A surface that mixes exposed backbone, aromatic rings and charged side chains asks a binder to cover nonpolar area without leaving polar groups unpaired. Here that surface belongs to acetolactate synthase from an unclassified Rhodobacter, and the binder is a nanobody. All structures and binding effects below are predicted by computation; none is measured.

Target sequence: MTDQLSNNLLEDATVLPGDGISFLLPSGREVRLMDVVLDVPSPLGRAVRFRFLSTELAQEKPEAAALFTDMEYLCNRYALAKSEEVSPDAEQIVISLSAAPLAFGQASDDIAQYFEAFSRQGQTCEWDAF

Starting nanobody: QVQLQESGGGLVQAGGSLRLSCAASGSISSIFGMGWYRQAPGKQRELVAHSYSNGGTNYADSVKGRFTISRDNAKNTVYLQMNSLKPEDTAVYYCNAQVRLGAPLSGEYWGQGTQVTVSS

A model of the two together, with the target as the first chain:
């Protein structure tokens, strides 16, 4: 029905609130989940994107290996299980961090951002390098 | 940092065509995907079409058969050919790019948008 609807034709792609969830990462960095974006298109079909805020990233550039370890940690520690709950047929999990609050769709070329994509391999996240 | 420059929007009669372009600038080392979303007043932003470096594409059901996305990888530019336009396609169209700039920087970036208005 209704097409009108509302733009919730994004019902095939839904944004879930982060609900105050935060993590202390292996680097010592603290992050807060801003939201989870379901049914994002990806090269392997569909992805679920977990978008985190880390204000510490506004103040210094992270070392690449530490940042990757943090994102891999988030995928394995949280996103893998959560994606099975909210989007069990997603083929990829994307972990992103931003240095400042950033709404999905917001134009921002001056906020530092980072993301990596992973595939589910059993009960672990495997990096999908690009 | 990445800047996305959209062009090609405008006013067109129903049934007409427009072609949007979006060029990404910055020190881009690799591209995961580029594409287009749109947002009409009072509505949420929605996917229109997205193209990935592996050749895959995704289209919203509402535009399949009418819109075609393509890319020029050498120019980091994505195009959206919009045919058989309808008043319902009226929206601001935003370019989206998912790129790696250089380790460790990577991210999703959005353009400022280009208005498409389809009159009946």
């Amino acid at each position: 029905m209704t097409d009108q609807l509302s733009n919730n034709l994004l019902e095939d792609a839904t944004v879930l609130p982060g609900d105050g969830i935060s993590f202390l990462l292996p680097s010592g960095r603290e992050v807060r989940l801003m939201d989870v974006v379901l049914d994002v298109p990806s090269p392997l079909g569909r992805a679920v994107r977990f978008r985190f805020l880390s204000t510490e990233l506004a103040q210094e550039k992270p070392e690449a290996a530490a940042l990757f370890t943090d994102m891999e940690y988030l995928c394995n520690r949280y996103a893998l299980a959560k994606s099975e709950e909210v989007s069990p047929d997603a083929e990829q999990i994307v972990i992103s961090l931003s240095a400042a609050p950033l709404a999905f769709g917001q134009a921002s070329d001056d906020i530092a951002q980072y993301f990596e994509a992973f595939s589910r391999q059993g009960q672990t996240c495997e990096w999908d390098a690009f | 940092q990445v800047q996305l420059q959209e062009s090609g929007g405008g006013l067109v009669q129903a049934g007409g065509s427009l072609r949007l372009s979006c060029a990404a600038s910055g020190s881009i080392s690799s591209i995961f995907g580029m594409g287009w979303y749109r947002q009409a007043p009072g509505k949420q932003r929605e996917l229109v079409a997205h193209s990935y470096s592996n050749g895959g594409t995704n289209y919203a059901d509402s535009v399949k058969g009418r819109f075609t996305i393509s890319r020029d990888n050498a120019k980091n530019t994505v195009y959206l050919q919009m045919n058989s336009l309808k008043p319902e396609d009226t929206a601001v169209y935003y370019c989206n790019a998912q790129v790696r700039l250089g380790a460790p920087l990577s991210g999703e970036y959005w353009g400022q948008g280009t208005q498409v208005t389809v009159s009946s």

Numbering is sequential along each chain and follows no antibody scheme. At the start, the nanobody's CDR2 loop lies against target P41 to P43, CDR3 runs along the target strand Q113 to E116, and framework residues cover the target loop around F104.

## Candidate 1

S to R at position 106, in CDR3, is inferior to the starting design by the score. Serine pairs its backbone with target Q113 and Y114. Arginine pairs with F115 instead and forms a salt bridge to target E116, while binder R100 loses its own. The new bridge may therefore merely replace an existing one. S106 stays.

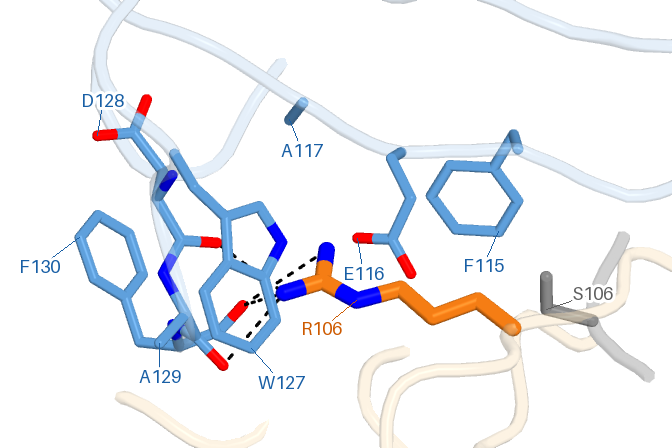
S to R at position 106 near target F115, E116 and W127 to F130, with the old side chain gray, the new one orange and the target blue. Each close-up shows one of several predicted models, with close polar atoms joined by dashes; a bond that most other predictions lack is treated as absent in the text.

## Candidate 2

Four mutations, F to I at position 32, G to V at 56, N to Y at 58 and Q to D at 98, together have a positive predicted effect. The nanobody settles differently on the target. In CDR2, Y58 keeps the contact with target P41 and adds hydrogen bonds to the backbone of S42 and G45, while V56 grazes S42 and P43. In CDR3, D98 stays against target F115 and pairs its negative charge with R49. I32, in CDR1, retains only F130 of the phenylalanine's partners.

The added polar contacts plausibly help, but no mutation can be credited alone. All four enter the working design.

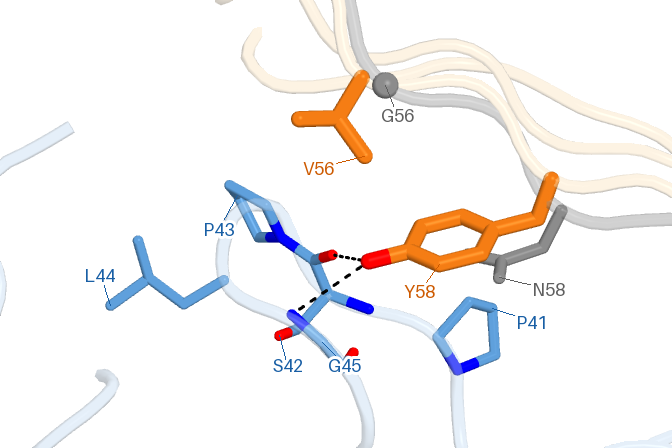
N to Y at position 58 and G to V at 56, beside target P41 to G45.

## Candidate 3

G to T at position 107, in CDR3, has a negative predicted effect. Glycine only skims target Q113 to F115. Threonine rests on Y114, but binder L101 loses that same partner, and binder L47 leaves target L10. A side chain here may crowd the loop, and the mutation is dropped.

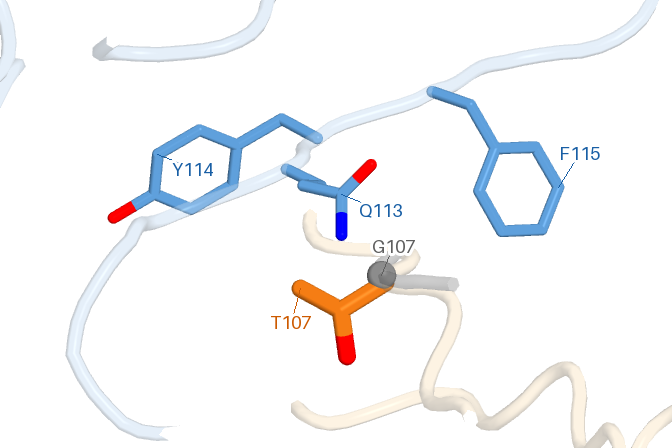
G to T at position 107, with target Q113, Y114 and F115.

## Candidate 4

G to R at position 102, also in CDR3, is superior by the score and is kept. Neither residue holds a lasting target contact. Elsewhere, binder L105 gains target L67, binder P104 loses target F68, and binder Q112 replaces W110 against target A107. These indirect changes do not clearly explain the gain.

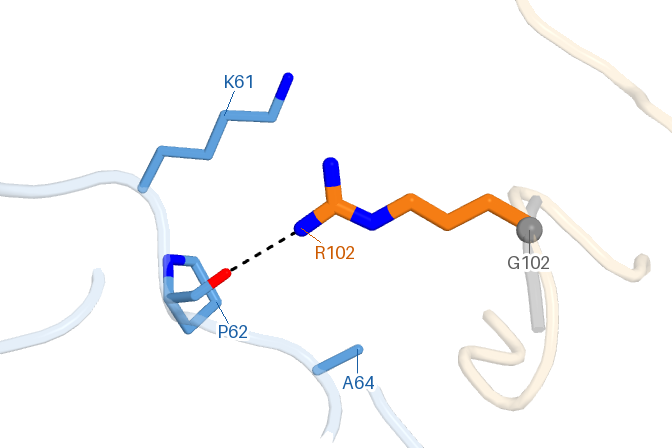
G to R at position 102, with target K61, P62 and A64.

## Candidate 5

For E to R at position 108, in CDR3, the predicted effect is negative. Glutamate forms a salt bridge with target R49. Arginine preserves the backbone pairing with target Q113 but sets a positive charge beside R49, so repulsion is a likely cost. The working design keeps E108.

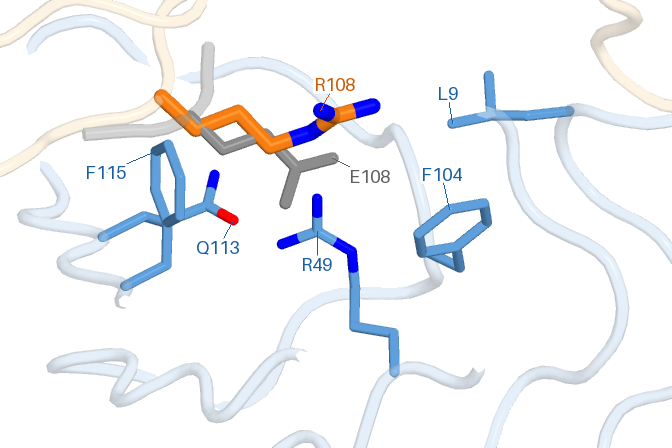
E to R at position 108, near target R49, F104, Q113 and F115.

## Candidate 6

P to G at position 104 with Y to R at 109, both in CDR3, is inferior by the score. Position 104 remains in marginal contact with target A64. R109 gains a hydrogen bond to the backbone of target Q113, while binder E108 loses its backbone pairing there. Either that exchange or a loop loosened by glycine could be responsible, and neither mutation is kept.

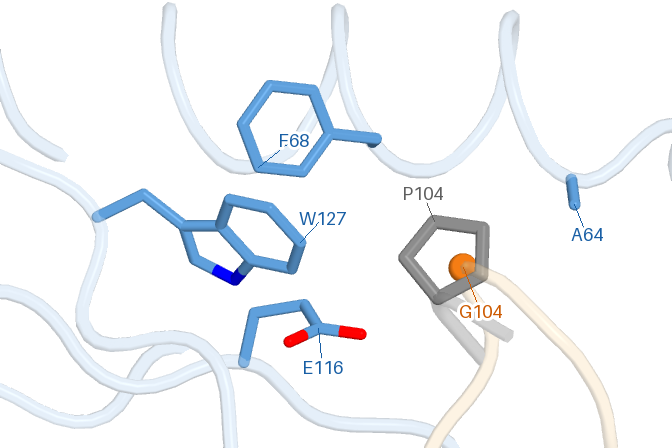
P to G at position 104, with target A64, F68, E116 and W127.

## Candidate 7

D to K at position 98 with P to G at 104 has a strongly negative predicted effect. Lysine still lies against target F115 but cannot replace the aspartate's salt bridge to R49. The glycine also appears in the milder loss of candidate 6, which points toward the charge reversal without isolating it. Both mutations are discarded.

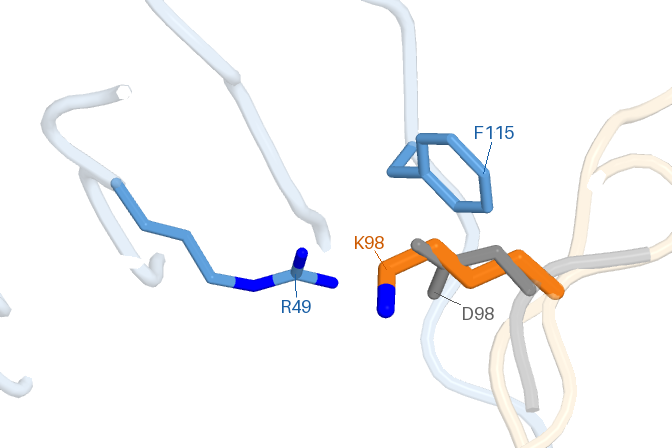
D to K at position 98, beside target R49 and F115.

## Candidate 8

Y to L at position 52, in CDR2, with E to V at 108 is far inferior by the score. In the working design, Y52 covers target P41 to P43 and hydrogen-bonds to the backbone there, while E108 pairs with target R49. Aliphatic side chains cannot make those polar interactions, but the variant cannot be placed reliably, so its contacts are unknown. It is set aside.

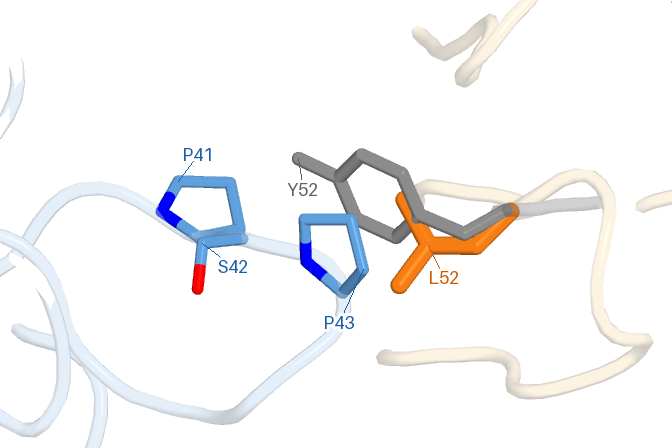
Y to L at position 52, overlaid on the working design's pose beside target P41, S42 and P43.

## Candidate 9

The predicted effect of Y to E at position 59, in CDR2, with G to Q at 107 is negative. Position 59 stays peripheral, brushing target N7 instead of S6. Q107 lies against target Q113 and Y114, and binder L101 again loses Y114. The parallel with threonine suggests that position 107 suits glycine, although E59 may contribute. Neither is retained.

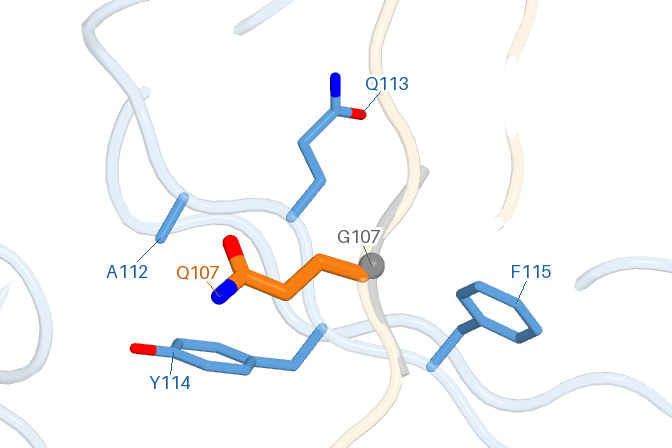
G to Q at position 107, along target A112 to F115.

## Candidate 10

L to Y at position 101, in CDR3, is far inferior by the score. Leucine sits against target Y114, whereas tyrosine finds no stable partner. The nanobody moves, separating binder L105 from Y114 and binder I32 from target F130. The larger, polar-tipped ring probably fits this space poorly, and L101 stays.

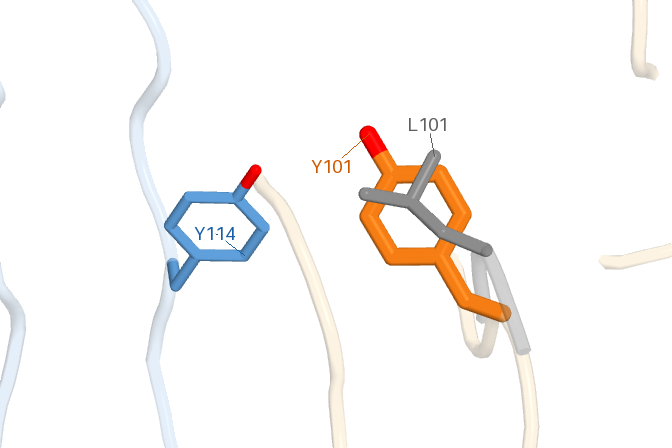
L to Y at position 101, with target Y114.

## Candidate 11

Two reversions, V to G at position 56 and R to G at 102, have a strongly negative predicted effect. V56 only brushes target P43, and neither R102 nor the glycines contact the target consistently. Yet the binder is repositioned, and its Y52 loses hydrogen bonds to the backbone of target P41 and S42. Glycines may leave the loops too flexible, since direct contacts explain little. V56 and R102 remain.

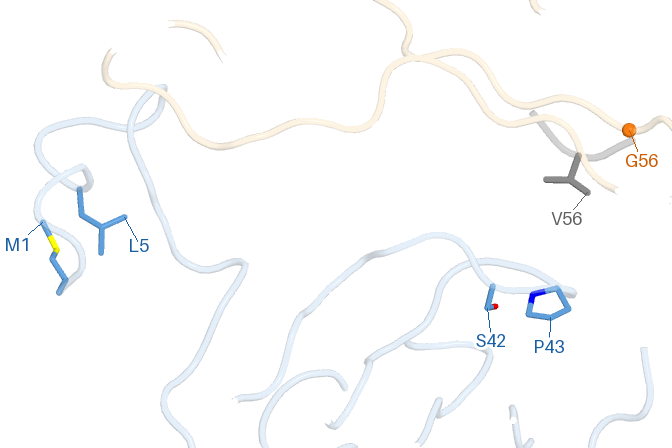
V to G at position 56, with target M1, L5, S42 and P43.

## Candidate 12

Y to F at position 52 with E to W at 108 is superior by the score. F52 gives up the tyrosine's hydrogen bonds but still covers target P41 to P43. W108 trades the salt bridge for broad contact with target V37, V40, R49, R51 and F104, and its backbone hydrogen-bonds to Q113. An indole suits both nonpolar side chains and the flat faces of arginines, which may outweigh the lost polar bonds. The two mutations are scored together, and both enter the working design.

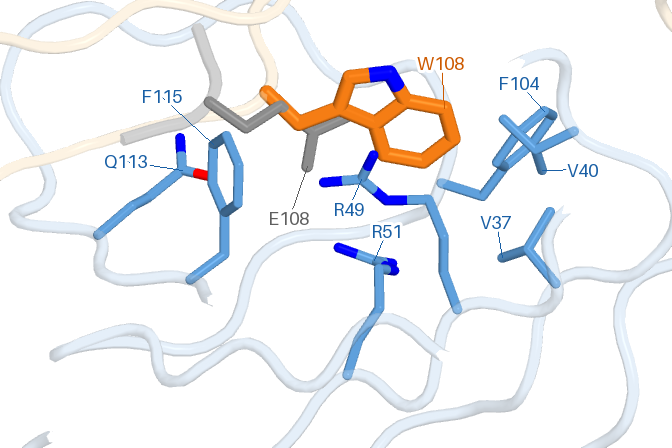
E to W at position 108, among target V37, V40, R49, R51 and F104.

## Candidate 13

For V to T at position 99 with W to G at 108, both in CDR3, the predicted effect is strongly negative. No dependable complex emerges. V99 makes only slight contact with target F115, so removal of the extensively engaged indole is the likelier cause, though this pair cannot prove it. The working design is unchanged.

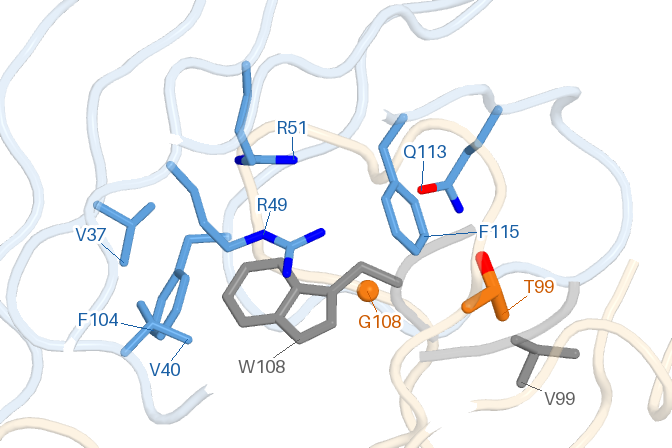
W to G at position 108 and V to T at 99, overlaid on the working design's pose near target V37, V40, R49, F104 and F115.

## Candidate 14

Combining I to F at position 32, V to N at 56, Y to N at 58 and W to E at 108 is far inferior by the score. In an altered orientation, F32 regains target P43 and E108 regains the bridge to target R49. However, the tryptophan's broad contact disappears, N58 lacks the tyrosine's hydrogen bonds to target S42 and G45, and N56 has no regular partner. The losses apparently dominate but cannot be apportioned, and none of the four is kept.

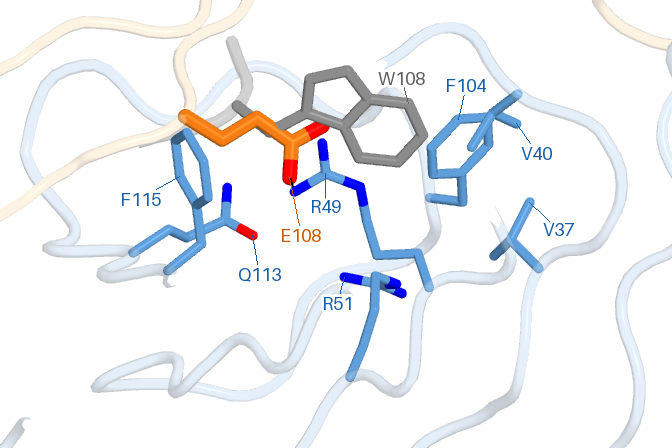
W to E at position 108, with target V37, V40, R49, R51 and F104.

## Candidate 15

W to Y at position 108 has a strongly negative predicted effect. Tyrosine meets target R49, F104 and F115, but loses V37, V40, R51 and the hydrogen bond to Q113, and the nanobody is displaced. This single mutation isolates the importance of W108, which stays. An aromatic ring alone seems insufficient without the indole's size and shape.

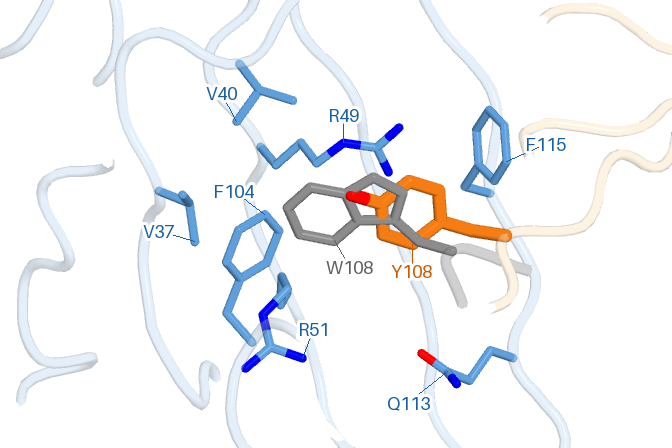
W to Y at position 108, near target V37, V40, R49, R51, F104 and F115.

## Candidate 16

N to S at position 54, in CDR2, with R to S at 100, in CDR3, is far inferior by the score. N54 hydrogen-bonds to the backbone of target P43, while R100 bonds to the backbone of target F115 and pairs with E116. Serine is shorter than both and uncharged, so it may weaken both attachments. The variant's placement is too uncertain to confirm this, and both mutations are dropped.

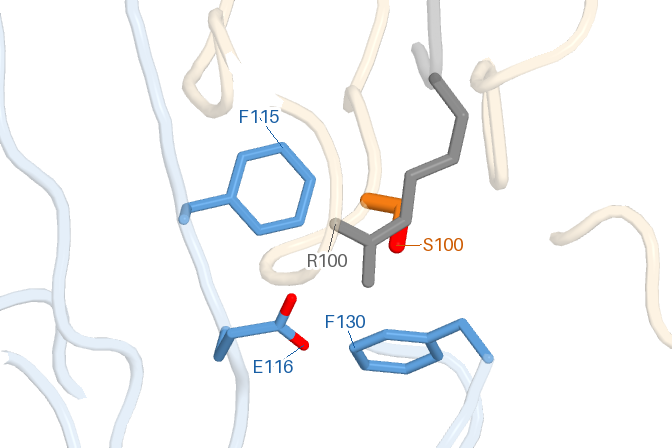
R to S at position 100, overlaid on the working design's pose beside target F115, E116 and F130.

## Final design and site preferences

The best design is candidate 12, which carries I32, F52, V56, Y58, D98, R102 and W108. It is far superior to the start by the score, and its interface is predicted with confidence.

Final nanobody: QVQLQESGGGLVQAGGSLRLSCAASGSISSIIGMGWYRQAPGKQRELVAHSFSNGVTYYADSVKGRFTISRDNAKNTVYLQMNSLKPEDTAVYYCNADVRLRAPLSGWYWGQGTQVTVSS

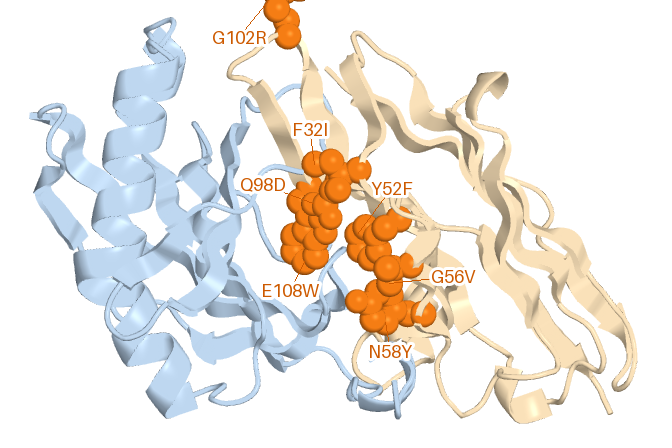
The final complex, with the target pale blue, the binder pale orange and side chains that differ from the start as orange spheres.

The predictions favor tryptophan at binder position 108, spanning target V37, V40, R49, R51 and F104. Single mutations also support serine at 106 and glycine at 107 along the target strand, leucine at 101, and arginine over glycine at 102.

Evidence from combined mutations is less specific. It favors an acid at binder position 98 facing target R49 and arginine at 100 facing target E116. Around target P41 to G45, it favors a binder with an aromatic ring at 52, asparagine at 54, valine at 56 and a tyrosine at 58 that reaches exposed backbone.

The predictions disfavor positive charge at 98 or 108, smaller replacements for W108, and added bulk at 101, 106 or 107, where a substitution can cost neighboring residues their contacts.